# Editing a nanobody against a Tfx family DNA-binding protein

The target is a Tfx family DNA-binding protein from a Nitrososphaeria archaeon.

Target sequence: MKKIVKPFLTEKQVKVLRLRMSGLTQDQVAEILKISREAVANLEKRAYVNIMRARQTLKIIEEMNLGDEVVIPTGTPLTDVPRKVLDRADMLGIKLVLGAEAIYNLVKKRARKKGDHLVAPLRIKILKTGKIKLIL

Starting nanobody, numbered sequentially along the chain: QVQLQESGGGLVQPGGSLRLSCAASGSTLSDHALGWYRQVPGKERELVATITDDGRTSFADSARGRFTISRGNAKNTVYLQMNNLKPEDTAVYYCWSFDLLGLGPGTWGQGTQVTVSS

Backbone model:
Amino acid sequence: MKKIVKPFLTEKQVKVLRLRMSGLTQDQVAEILKISREAVANLEKRAYVNIMRARQTLKIIEEMNLGDEVVIPTGTPLTDVPRKVLDRADMLGIKLVLGAEAIYNLVKKRARKKGDHLVAPLRIKILKTGKIKLIL
Amino acid sequence: QVQLQESGGGLVQPGGSLRLSCAASGSTLSDHALGWYRQVPGKERELVATITDDGRTSFADSARGRFTISRGNAKNTVYLQMNNLKPEDTAVYYCWSFDLLGLGPGTWGQGTQVTVSS
């Protein structure tokens, strides 16, 4: 059983940002949230720091996904998936054990889908051996 | 989740009064901050008034002294009483709510036109 992962932004930080984006001043946000204007300013500053840190983390992970893990988005037709996996393997210089038809059949068997398209993101790890692993 | 519907707008002469109402459905407003915004075509939407969940109010400078905001929690409604109306108050007025217990964005009504003209 996996634990729920909390976002970098705290609940208070999210509320501050949402109210500020609605055009409220820091004083007005302070009144609504029943905290000082200084606390609002600090929460807002820390929220932007956390946003910057999250963007840098996602950048690093995107670089790793350009490595040996392919993330295929929700809504992708199942028929497009083998090309995406094969193209990534070619980029990595890895010769896959499975051909396009075998990859399609594996995805059709195991992926979350409705009709001919994915209803959740599909992660496929390409192993140095040429095997693939669907991470569901 | 909450849906907001404004009413009470219309045409009024300078110096007149209007009372805007905003009825909520789908959820109660008791833990919401509420407000009224207005928008003139070609300009950004601007805050007019807010009322906290415990009844404290705040007003834009242009509204202070002329407008009153109140909440009718039993009727799931927020009101904007506008007195001594001026031509520059002409705008589409939007009801707004923000759920203090959730993490979602605020909710907007569809707007009601207020026109102040001779």

All structures and outcomes below are model predictions, and none has been checked by experiment.

Step 1. With S58N in the nanobody's CDR2 and L103G in CDR3, the modelled interface deteriorated. S58 had only grazed target Q28, whereas L103 had packed against target E11 and K15 and hydrogen-bonded to R18 through its backbone. The variant could not be placed reliably on the target. Glycine removes a packing surface and loosens a loop, which may explain the loss, though the edits were not tested separately. Both were dropped.

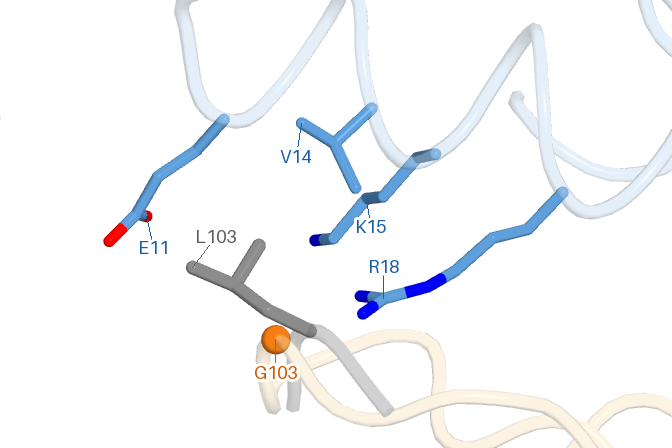
L103G near target E11, V14, K15 and R18, with the old side chain in gray, the new one in orange and target residues in blue. The close-ups each come from a single predicted structure, whose polar contacts are dashed; the description keeps to bonds found in a majority of the models.

Step 2. Three neighboring CDR3 edits, G102S, L103T and G104E, improved predicted binding. T103 kept the leucine's contacts and also packed against target V14, a plausible fit for a short, branched side chain on a partly polar helix surface. S102, like the glycine before it, hardly met target K15, and E104 gave up a backbone hydrogen bond to target R18. Replacing glycines may have steadied the loop, but no single edit could take the credit. This variant became the parent sequence.

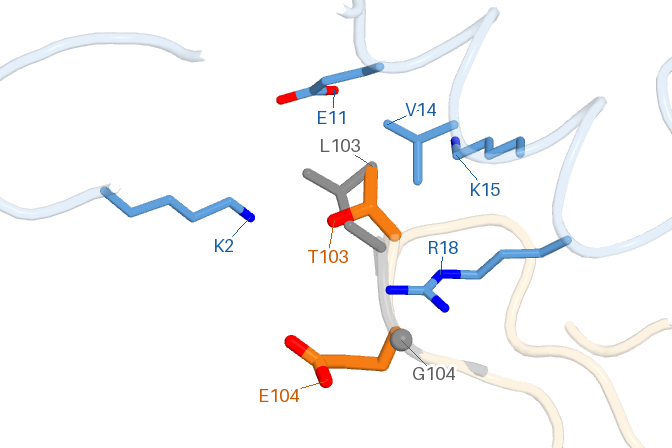
L103T and G104E with target K2, E11, V14, K15 and R18.

Step 3. R56S in CDR2 was combined with T103N and P105G in CDR3, and predicted binding was sharply reduced. R56 had formed a salt bridge with target E31 and a hydrogen bond to its backbone, despite lying near the like-charged K34. T103 and P105 had rested against the target helix running from E11 to R18. No dependable pose emerged, perhaps because both loops were disturbed at once, and the parent sequence stayed.

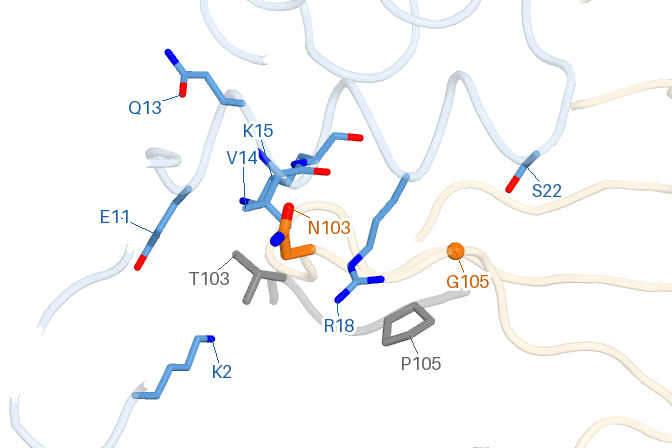
T103N and P105G, with the variant laid onto the earlier design's pose, beside target K2, E11, Q13, V14, K15, R18 and S22.

Step 4. The single CDR3 edit L101K improved the modelled interface. Leucine and lysine alike made only glancing contact with target K15, so the contacts did not explain the gain. Lysine may simply suit a largely exposed position better than a hydrophobic residue does. K101 joined the parent sequence.

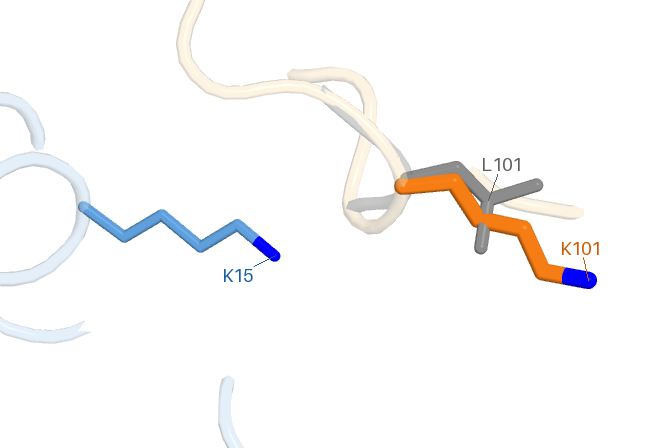
L101K beside target K15.

Step 5. Next door, L100K reduced predicted binding. The backbone hydrogen bond to target K15 survived, and the nanobody's S58 gained packing against target Q28, but the new lysine lay close to target K34. Repulsion between these positive charges was a likely cost, and L100 was kept.

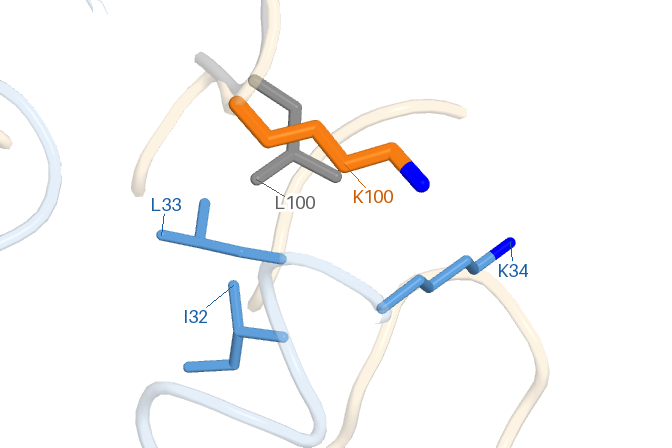
L100K with target I32, L33 and K34.

Step 6. The modelled interface deteriorated with P105I in CDR3. Both residues packed against target R18, leaving no obvious lost contact to blame. Proline restricts the backbone in a way isoleucine cannot, so it may have helped hold the loop in shape. The edit was discarded.

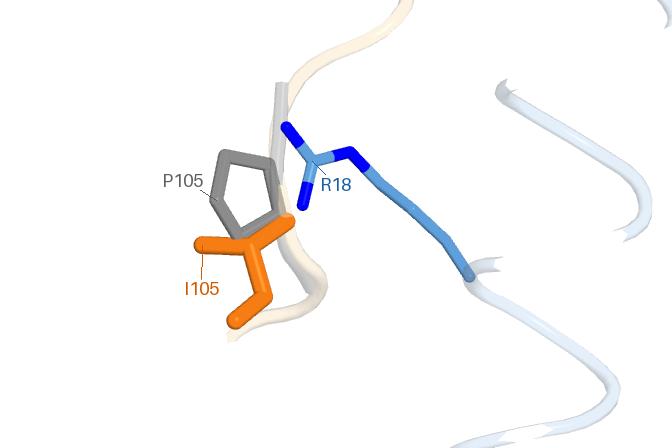
P105I against target R18.

Step 7. Pairing A33D in CDR1 with L100F in CDR3 greatly reduced predicted binding. A33 had packed against target I32, and the backbone of L100 had bonded to target K15; the variant had no convincing pose. A charged aspartate against a hydrophobic isoleucine could be costly, as could fitting in a bulky ring at position 100. Neither edit was retained.

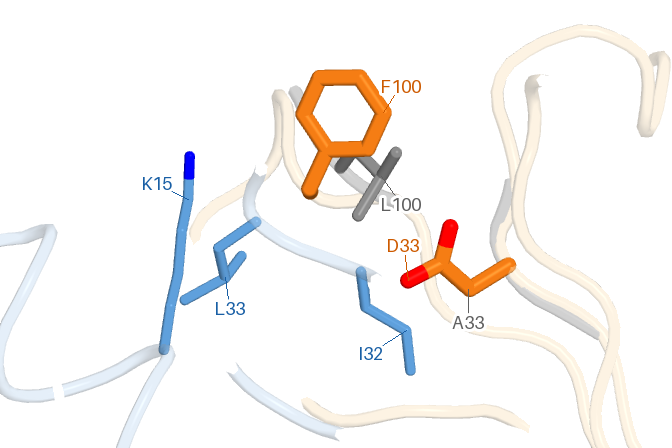
L100F and A33D, with the variant laid onto the earlier design's pose, near target K15, I32 and L33.

Step 8. After R56S and S58G in CDR2 and F98L in CDR3, the modelled interface deteriorated severely. In the parent sequence, R56 engaged target E31, S58 hydrogen-bonded to target Q28, and F98 lay against target K15, R18 and L19. Each replacement was smaller, and together they left the nanobody's position uncertain. Any of them could have contributed, and all were rejected.

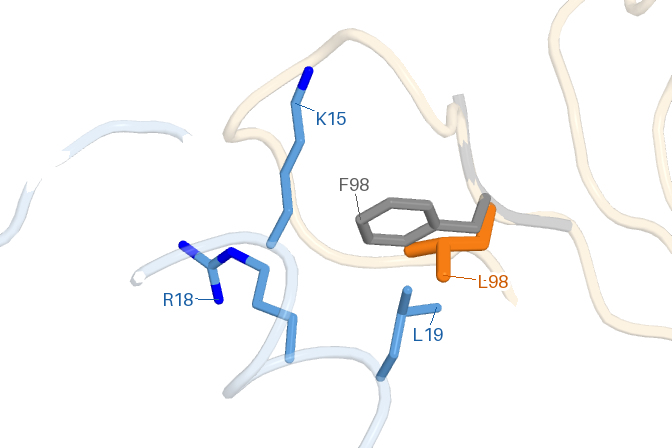
F98L, with the variant laid onto the earlier design's pose, beside target K15, R18 and L19.

Step 9. F98M and K101W, both in CDR3, also brought a large drop in predicted binding. Again, no pose could be trusted. The flat ring of F98 had covered target L19 and probably the hydrocarbon stems of K15 and R18, a surface that methionine, like leucine, may fill less well. However, tryptophan also put a large hydrophobic group at the peripheral position 101, so the cause remained open. The parent sequence stood.

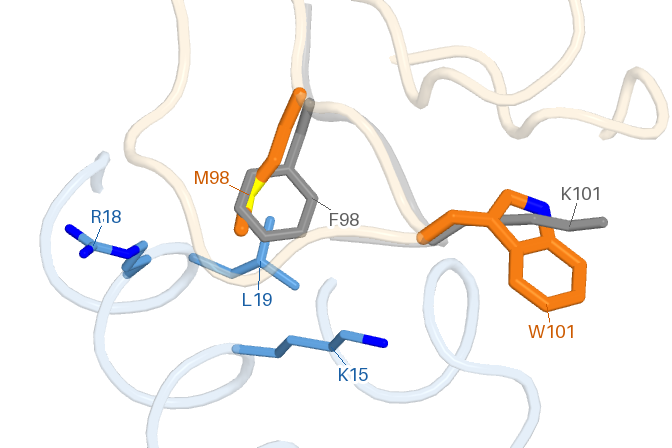
F98M and K101W with target K15, R18 and L19.

Step 10. With T50Y and S58N in CDR2, the modelled interface improved. T50 had scarcely reached target L24, but Y50 packed against target L24, Q28, E31 and I32 and hydrogen-bonded to E31. Tyrosine seemed well matched to this mixed patch, offering a ring for the hydrophobic residues and a hydroxyl for the glutamate. N58 preserved the serine's hydrogen bond to Q28. The gain came even though the nanobody lost the R56 salt bridge and T52 packing with E31, along with T103 packing on target K15. Both edits entered the parent sequence.

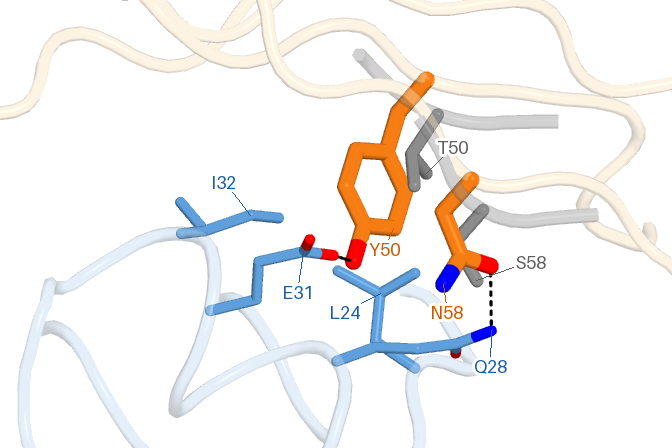
T50Y and S58N with target L24, Q28, E31 and I32.

Step 11. N58T left predicted binding essentially unchanged. The hydrogen bond from this CDR2 position moved from target Q28 to target E31, suggesting that a small polar side chain could use either partner. N58 stayed.

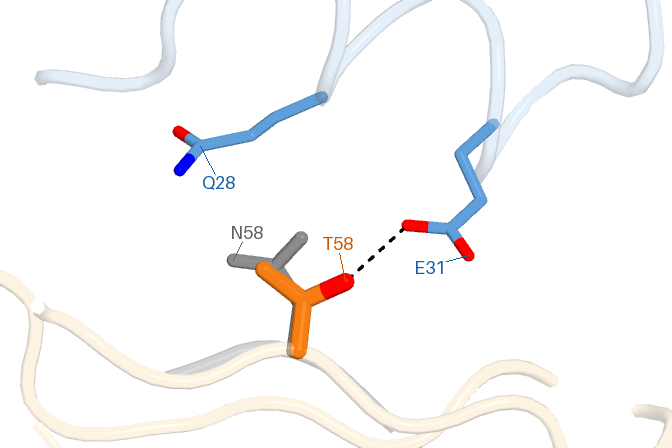
N58T near target Q28 and E31.

Step 12. Predicted binding was reduced by A33G in CDR1 together with E104A in CDR3. Without its methyl group, position 33 no longer packed against target I32 or held any steady contact. Position 104 only brushed target R18 before and after. The lost packing was the more visible explanation, although it was not isolated, and both edits were set aside.

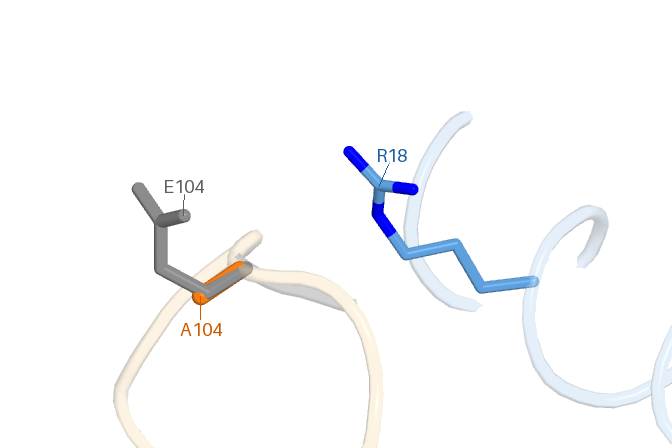
E104A beside target R18.

Step 13. Reversing a CDR3 charge with E104R made no appreciable difference to predicted binding. Arginine stayed on the fringe of target R18, as glutamate had, while the nanobody's W96 picked up packing against target L24. This argued against an important charge attraction between position 104 and R18. E104 remained in the parent sequence.

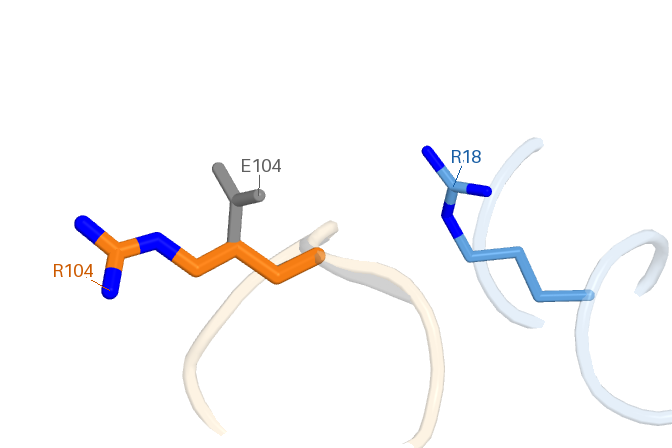
E104R beside target R18.

Step 14. Y50W and N58H in CDR2, plus S102Q in CDR3, made the modelled interface deteriorate markedly. W50 still packed against target Q28, E31 and I32, but lost L24 and the hydrogen bond to E31. H58 bonded to and packed against Q28, and position 102 remained marginal. Elsewhere, the nanobody's D53 lost its salt bridge to target K34, while R56 gained contact with K34 and W96 with target S22. The larger rings may have shifted the fit at the expense of useful polar contacts. None of the edits was kept.

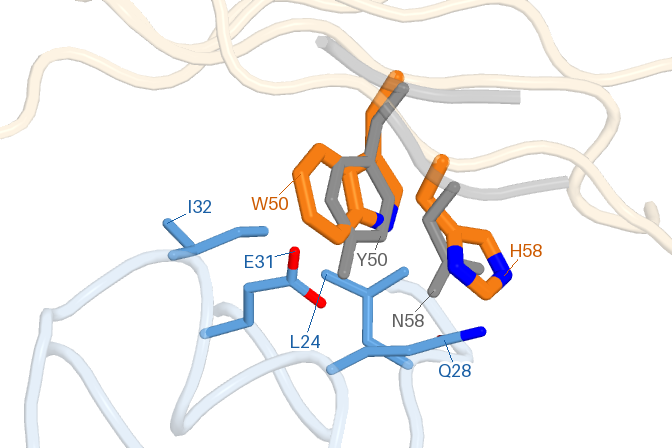
Y50W and N58H with target L24, Q28, E31 and I32.

Step 15. Combining Y50T in CDR2 with T103N and E104D in CDR3 reduced predicted binding substantially. Threonine surrendered the tyrosine's broad packing and its hydrogen bond to target E31, and the return of the R56 salt bridge to E31 did not compensate. N103 kept the contacts with target E11 and R18, and D104 remained peripheral. This pointed to the loss of Y50 as the likeliest cause, without excluding the other edits. The parent sequence was retained.

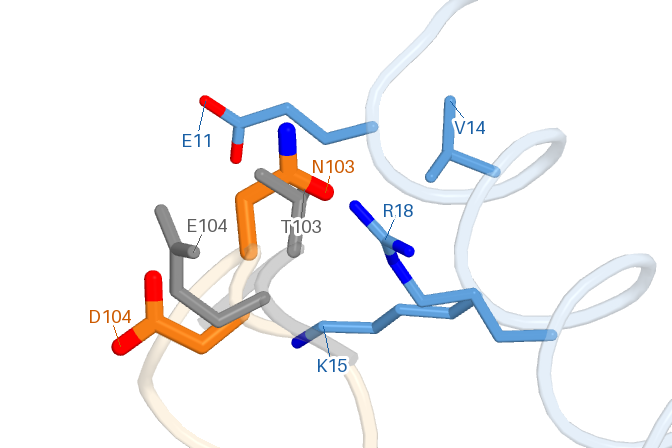
T103N and E104D with target E11, V14, K15 and R18.

The best design was the one from step 10, carrying T50Y, S58N, L101K, G102S, L103T and G104E. Its predicted binding was greatly improved over the start, with moderate confidence in the modelled interface.

Final sequence: QVQLQESGGGLVQPGGSLRLSCAASGSTLSDHALGWYRQVPGKERELVAYITDDGRTNFADSARGRFTISRGNAKNTVYLQMNNLKPEDTAVYYCWSFDLKSTEPGTWGQGTQVTVSS

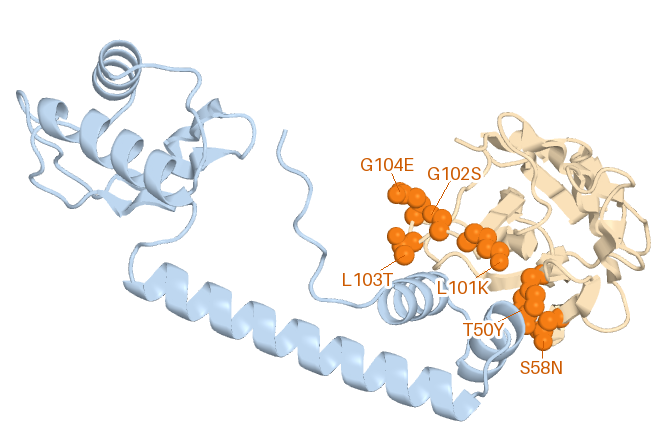
The whole final complex, with the target in pale blue, the nanobody in pale orange and side chains that differ from the start as orange spheres.

For this target, the predictions favor a binder that covers two neighboring helical surfaces. At target L24, Q28, E31 and I32, they favor tyrosine at binder position 50, alanine at 33 against I32, and a small hydrogen-bonding residue, asparagine or threonine, at 58. Binder R56 holds the backbone of E31, and D53 supplies a negative charge for target K34. Along target E11 to L19, they favor the ring of binder F98, threonine at 103 and proline at 105, with backbone hydrogen bonds from positions 100 and 103 to target K15 and R18. Binder Y37, L47 and W96 complete the contact at target S22, L24 and L19, though they were never varied.

At the binder's edge, the predictions prefer lysine to leucine at 101 and accept either charge at 104. They argue against lysine at 100, near target K34, and isoleucine at 105. More tentatively, since these edits came only in combinations, they discourage replacing Y50 or F98, shortening R56, putting glycine at 33 or 103, and placing a charge against target I32.